Researcher: The target is a bacterial HTH hxlR-type domain-containing protein: MRWEELDQQPCSLARTLAVIGDRWTLLVLRECFLGVRRFEMFEQRLGITRHILTDRLKKLVHHDVLYKSPYQEKPVREEYRLTEKGLDLHPVILSLVRWGDTYMADERGAPVVHIHKSCGEVMHPVTVCSECGEPIGARDVRVQTGDAWANQAGQDPLPNANPAD

The starting nanobody, numbered sequentially along its chain, is: EVQLVESGGGLVQPGGSLRLSCAASGRIDSNYEFGWFRQAPGQEREFVALIPLIFGGKDYSDSAKGRFTISRDNAKNTVYLQMNSLKPEDTGVYFCAAEDTLSTGKYYWGQGTQVTVSS

Predicted complex (target, then binder):
Amino acid sequence: MRWEELDQQPCSLARTLAVIGDRWTLLVLRECFLGVRRFEMFEQRLGITRHILTDRLKKLVHHDVLYKSPYQEKPVREEYRLTEKGLDLHPVILSLVRWGDTYMADERGAPVVHIHKSCGEVMHPVTVCSECGEPIGARDVRVQTGDAWANQAGQDPLPNANPAD
Amino acid sequence: EVQLVESGGGLVQPGGSLRLSCAASGRIDSNYEFGWFRQAPGQEREFVALIPLIFGGKDYSDSAKGRFTISRDNAKNTVYLQMNSLKPEDTGVYFCAAEDTLSTGKYYWGQGTQVTVSS
Repeated sequence: MRWEELDQQPCSLARTLAVIGDRWTLLVLRECFLGVRRFEMFEQRLGITRHILTDRLKKLVHHDVLYKSPYQEKPVREEYRLTEKGLDLHPVILSLVRWGDTYMADERGAPVVHIHKSCGEVMHPVTVCSECGEPIGARDVRVQTGDAWANQAGQDPLPNANPAD
Repeated sequence: EVQLVESGGGLVQPGGSLRLSCAASGRIDSNYEFGWFRQAPGQEREFVALIPLIFGGKDYSDSAKGRFTISRDNAKNTVYLQMNSLKPEDTGVYFCAAEDTLSTGKYYWGQGTQVTVSS
């Protein structure tokens, strides 16, 4: 399976990776959530080449994760802003940062501290069940086939099944 | 729900200096980016300088770069514009602006402070 074909798969993660499935795209998104909007600031903060940054920003705009908005008219200067679709990636980015802070931070502690606005406390993300609100970990969830698998009736069953499931 | 009050404008001779202040109040949080814009009579408001809260670095217009410095004091919720080597073309009303970087374009503007550079 080629990477260009990821968005054609019934796997939602594969479709997501077609959009954000590289280190530079994820780092650009992290910068967006830290308030970075301008091309030169992404370039400076990430040490990314202009060619790679241009390509990644175009992809994010194409998929309606970001949009361009002018902030100066003469000469025109534009900035990149998150769409509502893009804002919905925040829990994903925050969870990746939490994992990194937990297992990879050095002795100086986490580089960024997150404050919950309503309660004022330092916080980290917690994944909860949509139906009962209880915190969930990997051992609290089981899987079964859904409608997308049922709709593949003309294909071989589970050709790439995960051995652990 | 964010209010911005500028001060520090005035009359100055060419080559002189001024320091503008912008006091912010209301619901200020870590997502706000601040900036300075200016408007000469009969002209459109133009970008001068921006400062993010924590990340993203400062930005300046071509005319401001090298002469103006934007800074902020988070304890006082105040943003400053140090203007050095002032020129007659810097004359105008200077507006402080704030925006939540994750919002959909809600801008807050101050009332403006007049800067006049003339001999």

Modeller: All structures and changes in binding here are predictions, not measurements.

Researcher: The first round is G56H/G105Y. Binder G56, in CDR2, grazes target V36 and M41, while G105, in CDR3, grazes target R81. What happens?

Modeller: Predicted affinity falls sharply. No reliable pose emerges, so there are no new contacts to read. One or both sites may lack room for a ring.

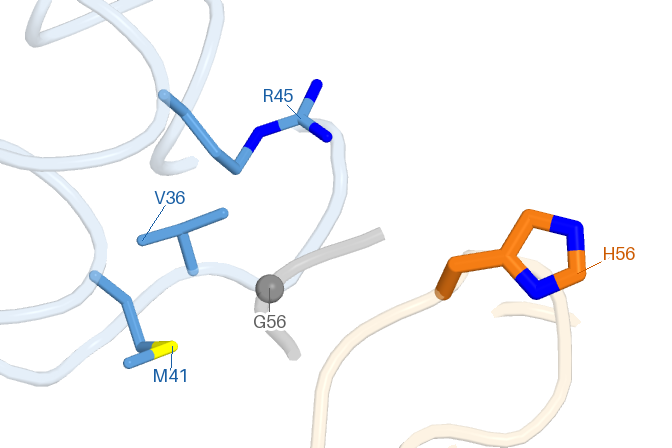
G56H overlaid on the earlier pose near target V36, M41 and R45, with the old side chain gray, the new one orange and target residues blue. Dashes in these pictures mark polar contacts in a single prediction; a bond that most other predictions lack is treated as absent in the text.

Researcher: What about G56L/Y107E? Binder Y107, in CDR3, hydrogen-bonds to target R81.

Modeller: It is predicted to bind far worse than the start, again without a trustworthy pose. Leucine may crowd position 56, and losing the tyrosine could also matter.

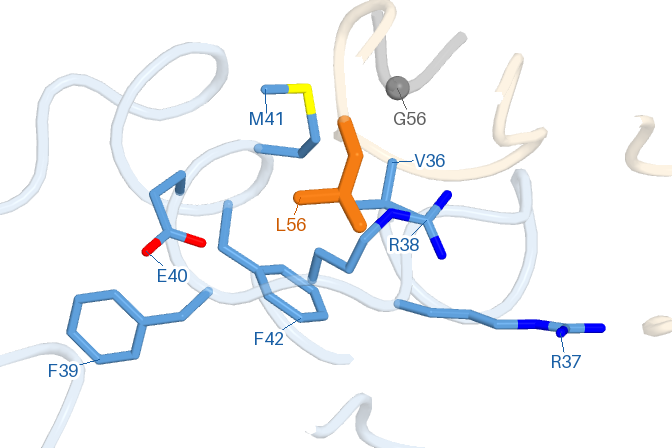
G56L overlaid on the earlier pose, beside target V36 through F42.

Researcher: And G56R/T101I? Binder T101, in CDR3, rests against target R37 and makes a backbone hydrogen bond to it.

Modeller: The predicted effect is strongly negative, and the pose is uncertain. All three pairs replace G56, suggesting that the loop needs glycine's small size or backbone freedom, though none isolates it.

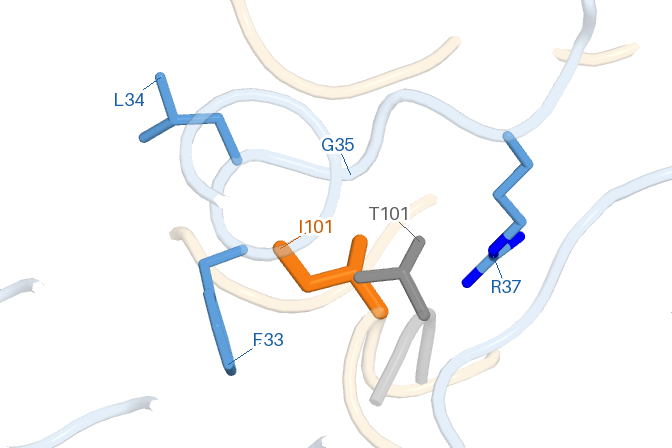
T101I with target F33, L34, G35 and R37.

Researcher: Next is P52I alone. This CDR2 proline has no consistent contact with the target.

Modeller: Predicted affinity is much higher, making this the current lead. I52 lies against target M41, plausibly burying hydrophobic surface. The pose also seems to shift: binder N31, E44 and E46 now meet target K117, K74 and Q72, respectively. Binder E33 loses its salt bridge to target R38 but escapes the like charge of target E79.

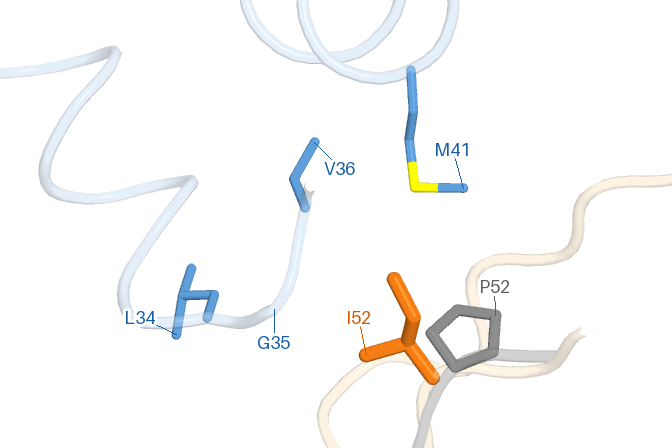
P52I with target L34, G35, V36 and M41.

Researcher: On that lead, what does L50R/D59S do in CDR2? L50 only brushes target R38, while D59 forms a salt bridge with it.

Modeller: Predicted affinity falls. R50 hydrogen-bonds to the backbone of target G35 but sits near the positive R37 and R38, and S59 touches R38 without a salt bridge. Adding positive charge and removing negative charge probably suits these target arginines poorly.

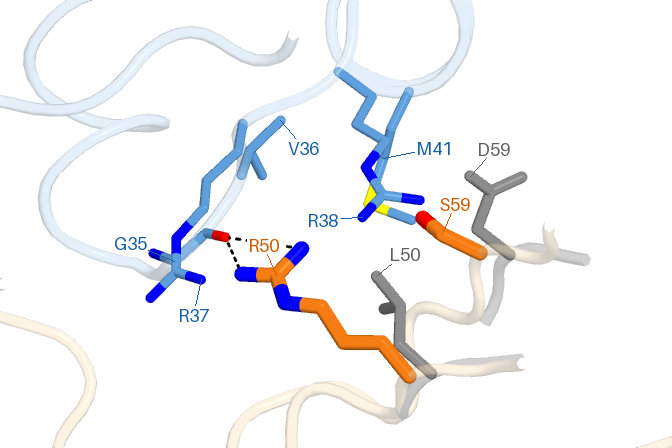
L50R/D59S with target G35, R37 and R38.

Researcher: How about F55L/D59N? Binder F55, in CDR2, lies against target V36, M41 and R45, and D59 has its bridge to R38.

Modeller: Predicted affinity is about the same, so the lead stays. L55 contacts target L34 instead, and N59 hydrogen-bonds to target R38 and E40. Those bonds may compensate for the missing salt bridge.

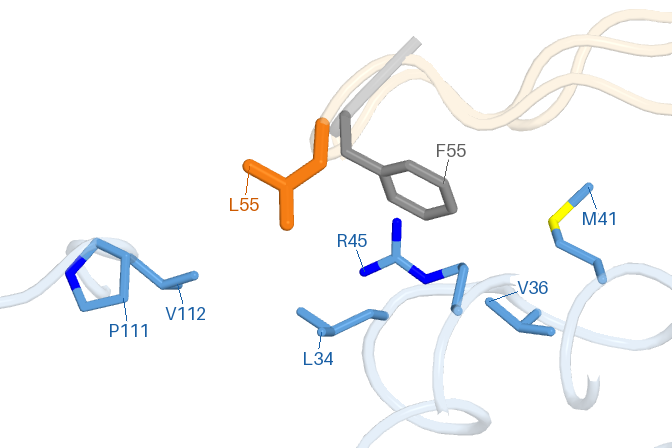
F55L with target L34, V36, M41 and R45.

Researcher: Then comes F55I/D100E, changing the same phenylalanine and a CDR3 aspartate that pairs with target K117.

Modeller: This is predicted to bind better, and both swaps join P52I in the current lead. I55 contacts target L34 and R45, and E100 keeps the salt bridge, although binder T101 loses its backbone bond to target R37. Isoleucine's shape or glutamate's reach may help, but the contacts don't settle which.

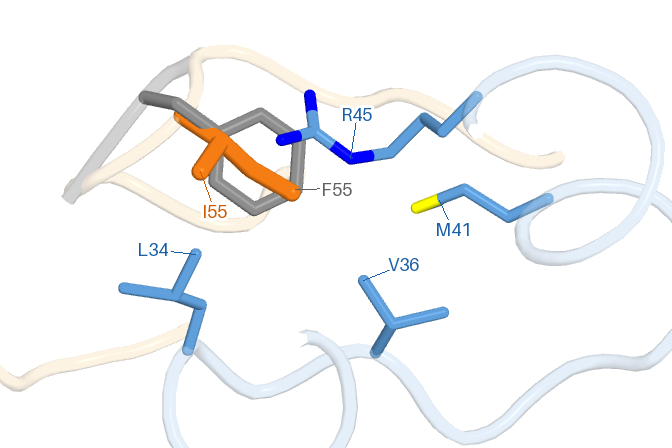
F55I with target L34, V36, M41 and R45.

Researcher: What of G57Y/S103Y? Binder G57, in CDR2, skims target M41, and S103, in CDR3, has a backbone hydrogen bond to target R81.

Modeller: Predicted affinity is far lower. Y57 reaches target M41 and hydrogen-bonds to Q44, but Y103 loses the bond to R81. Framework contacts with target K74 and Q72 also go, so the added bulk may disturb how the nanobody sits.

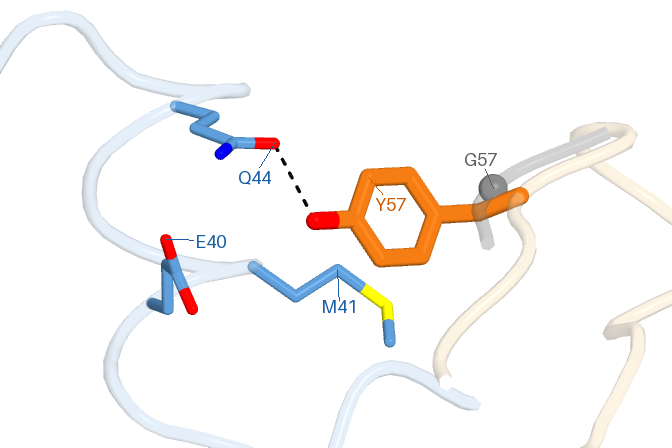
G57Y with target E40, M41 and Q44.

Researcher: And D59Q/L102R? Binder D59 pairs with target R38, while L102, in CDR3, nestles against target F33 and L87.

Modeller: The predicted effect is negative. Q59 touches R38 without a salt bridge. R102 still meets both hydrophobic residues and adds a hydrogen bond to the F33 backbone. The lost ion pair, a charge on that greasy patch, or both could be responsible.

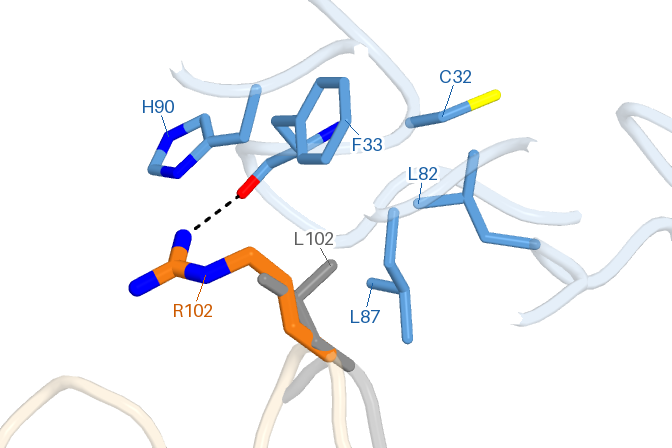
L102R with target C32, F33, L82 and L87.

Researcher: What does I54V do? This CDR2 isoleucine hardly reaches target L34.

Modeller: Predicted affinity is essentially unchanged, and the lead keeps isoleucine. Valine makes the same marginal contact, so the extra methyl group probably contributes little.

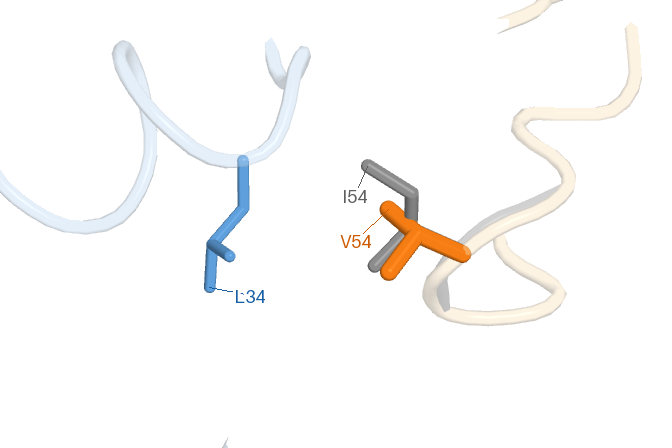
I54V beside target L34.

Researcher: Now I52A/I55F. Binder I52 sits against target G35 and M41, and I55 against target L34 and R45.

Modeller: The pair is predicted to bind much worse. A52 has no stable contact, whereas F55 keeps both partners. That points to lost packing at 52, though restoring phenylalanine may add to the cost.

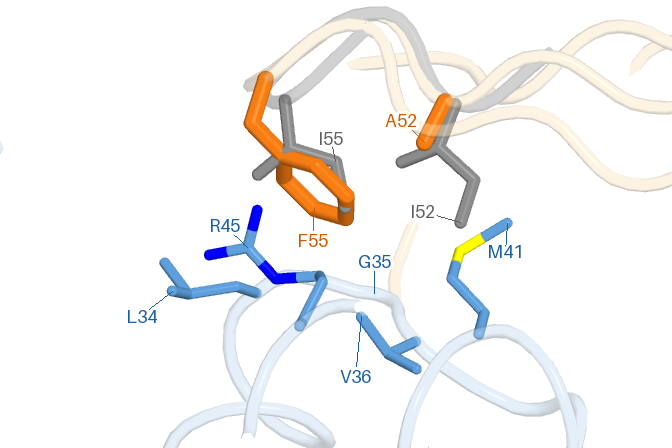
I52A/I55F with target L34, G35, M41 and R45.

Researcher: What about E33I/T101I? Binder E33, in CDR1, now forms a salt bridge with target R37, and T101 lightly touches target F33, L34 and G35.

Modeller: Predicted affinity rises, and both swaps enter the current lead. I33 contacts target G35, while I101 covers L34 and G35 and regains the backbone bond to R37. Binder I52 also reaches target V36. Closer packing apparently outweighs the lost salt bridge. Since T101I is accommodated here, G56R looks the likelier problem in their earlier pairing.

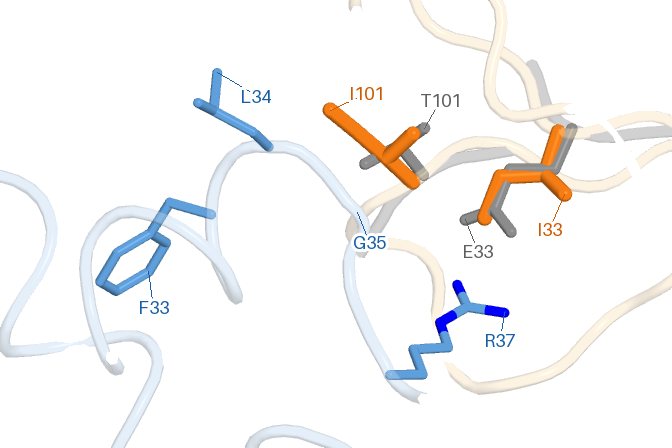
E33I/T101I with target F33, L34, G35 and R37.

Researcher: Next, I33Y/D59W replaces the isoleucine on target G35 and the aspartate paired with target R38.

Modeller: Predicted affinity falls steeply. Y33 hydrogen-bonds to the G35 backbone and leans on target R37, and W59 lies against target R38 and E40. However, the salt bridge and binder I101's backbone bond both vanish. The large rings may displace better interactions than they make.

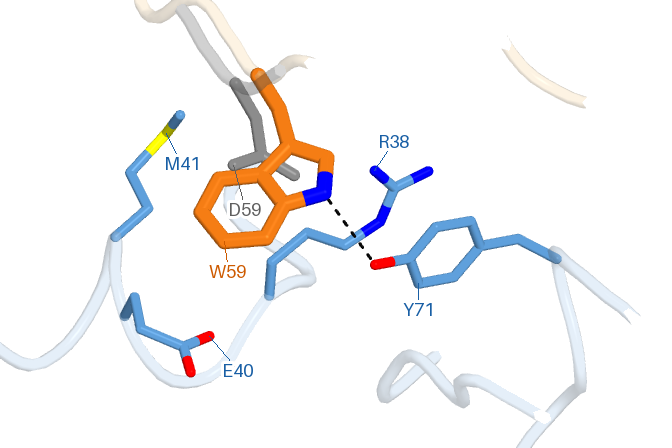
D59W with target R38, E40, M41 and Y71.

Researcher: And I33Q alone, at that same contact with target G35?

Modeller: The predicted effect is roughly neutral, so I33 stays. Glutamine only brushes target G35 and R37. Isoleucine's packing therefore seems dispensable, and the earlier gain may owe more to T101I or to removing the glutamate.

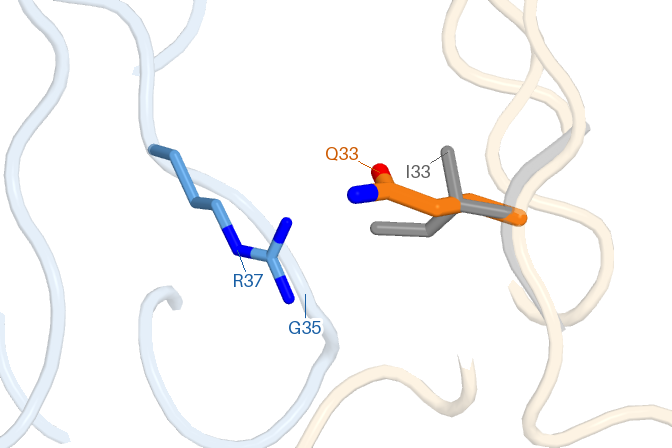
I33Q with target G35 and R37.

Researcher: How does I101V fare? Binder I101 covers target L34 and G35 and has the backbone bond to R37.

Modeller: It is predicted to bind about as well, leaving the lead unchanged. Valine preserves all those contacts, so a smaller branched side chain appears sufficient.

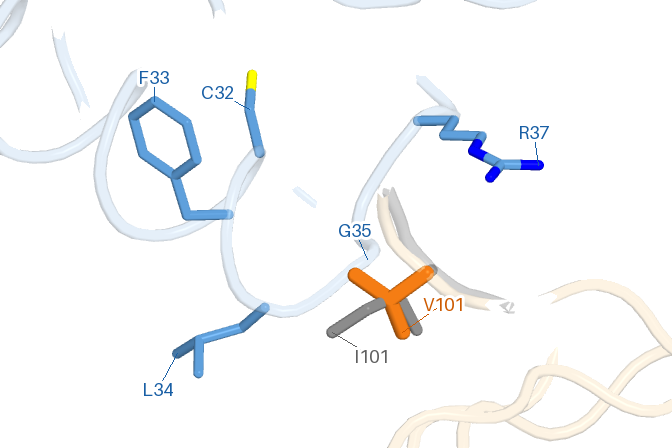
I101V with target L34, G35 and R37.

Researcher: What about I54F/D59P? Binder I54 grazes target L34, and D59 still pairs with target R38.

Modeller: Predicted affinity is lower. F54 gains contact with target L34 and V112, and P59 with target M41, but the salt bridge goes. Binder I52 and I55 also lose target V36 and L34, respectively. Either swap might distort CDR2 enough to cancel the new packing.

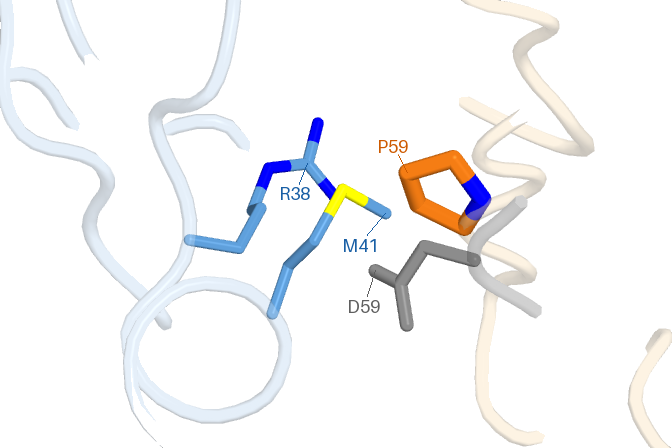
D59P with target R38 and M41.

Researcher: And N31D? This CDR1 asparagine just brushes target K117.

Modeller: Predicted affinity hardly moves, and the swap is not kept. D31 makes no lasting contact, so a nearby opposite charge seems insufficient to create a salt bridge.

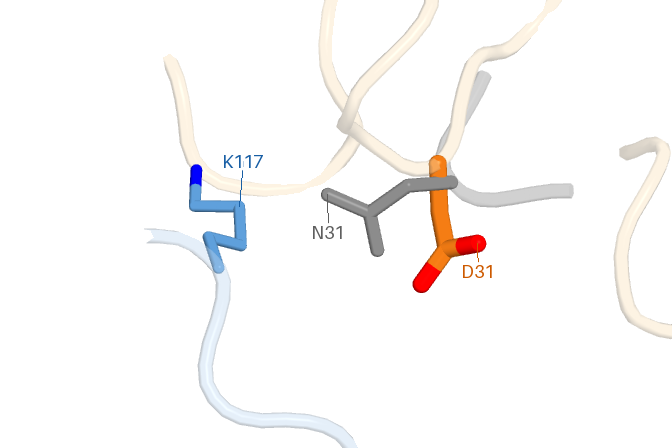
N31D with target K117.

Researcher: Which design comes out best overall?

Modeller: The current lead, E33I/P52I/F55I/D100E/T101I, has a confidently modelled interface and is predicted to bind far better than the start: EVQLVESGGGLVQPGGSLRLSCAASGRIDSNYIFGWFRQAPGQEREFVALIILIIGGKDYSDSAKGRFTISRDNAKNTVYLQMNSLKPEDTGVYFCAAEEILSTGKYYWGQGTQVTVSS

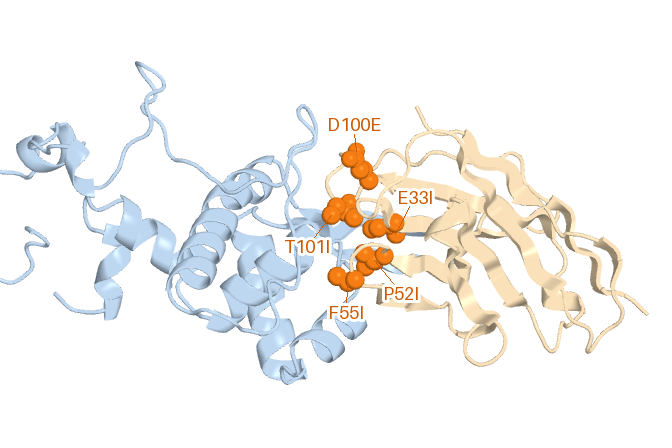
The final complex, with the target pale blue, the binder pale orange and side chains that differ from the start as orange spheres.

Researcher: So what does this target want from a binder?

Modeller: The predictions favor branched hydrophobic side chains around target L34, G35, V36 and M41. Binder I52 has the clearest support, joined by I55 and isoleucine or valine at 101, while L102 covers target F33 and L87. Position 33 accepts isoleucine or glutamine, and the small changes at 31 and 54 matter little.

Around that patch, they favor acidic partners for the target's positive residues: binder D59 for R38, E99 for R37 and R81, and E100 for K117. A hydrogen-bonding asparagine may also serve at 59. In the framework, binder E46 and F47 meet target Q72, with F47 also against R38 and Y71.

They favor keeping G56 and avoiding alanine at 52, arginine at 50 or 102, proline at 59, and large rings at 33, 57, 59 or 103. Those cautions all come from paired swaps, so each residue's share remains uncertain.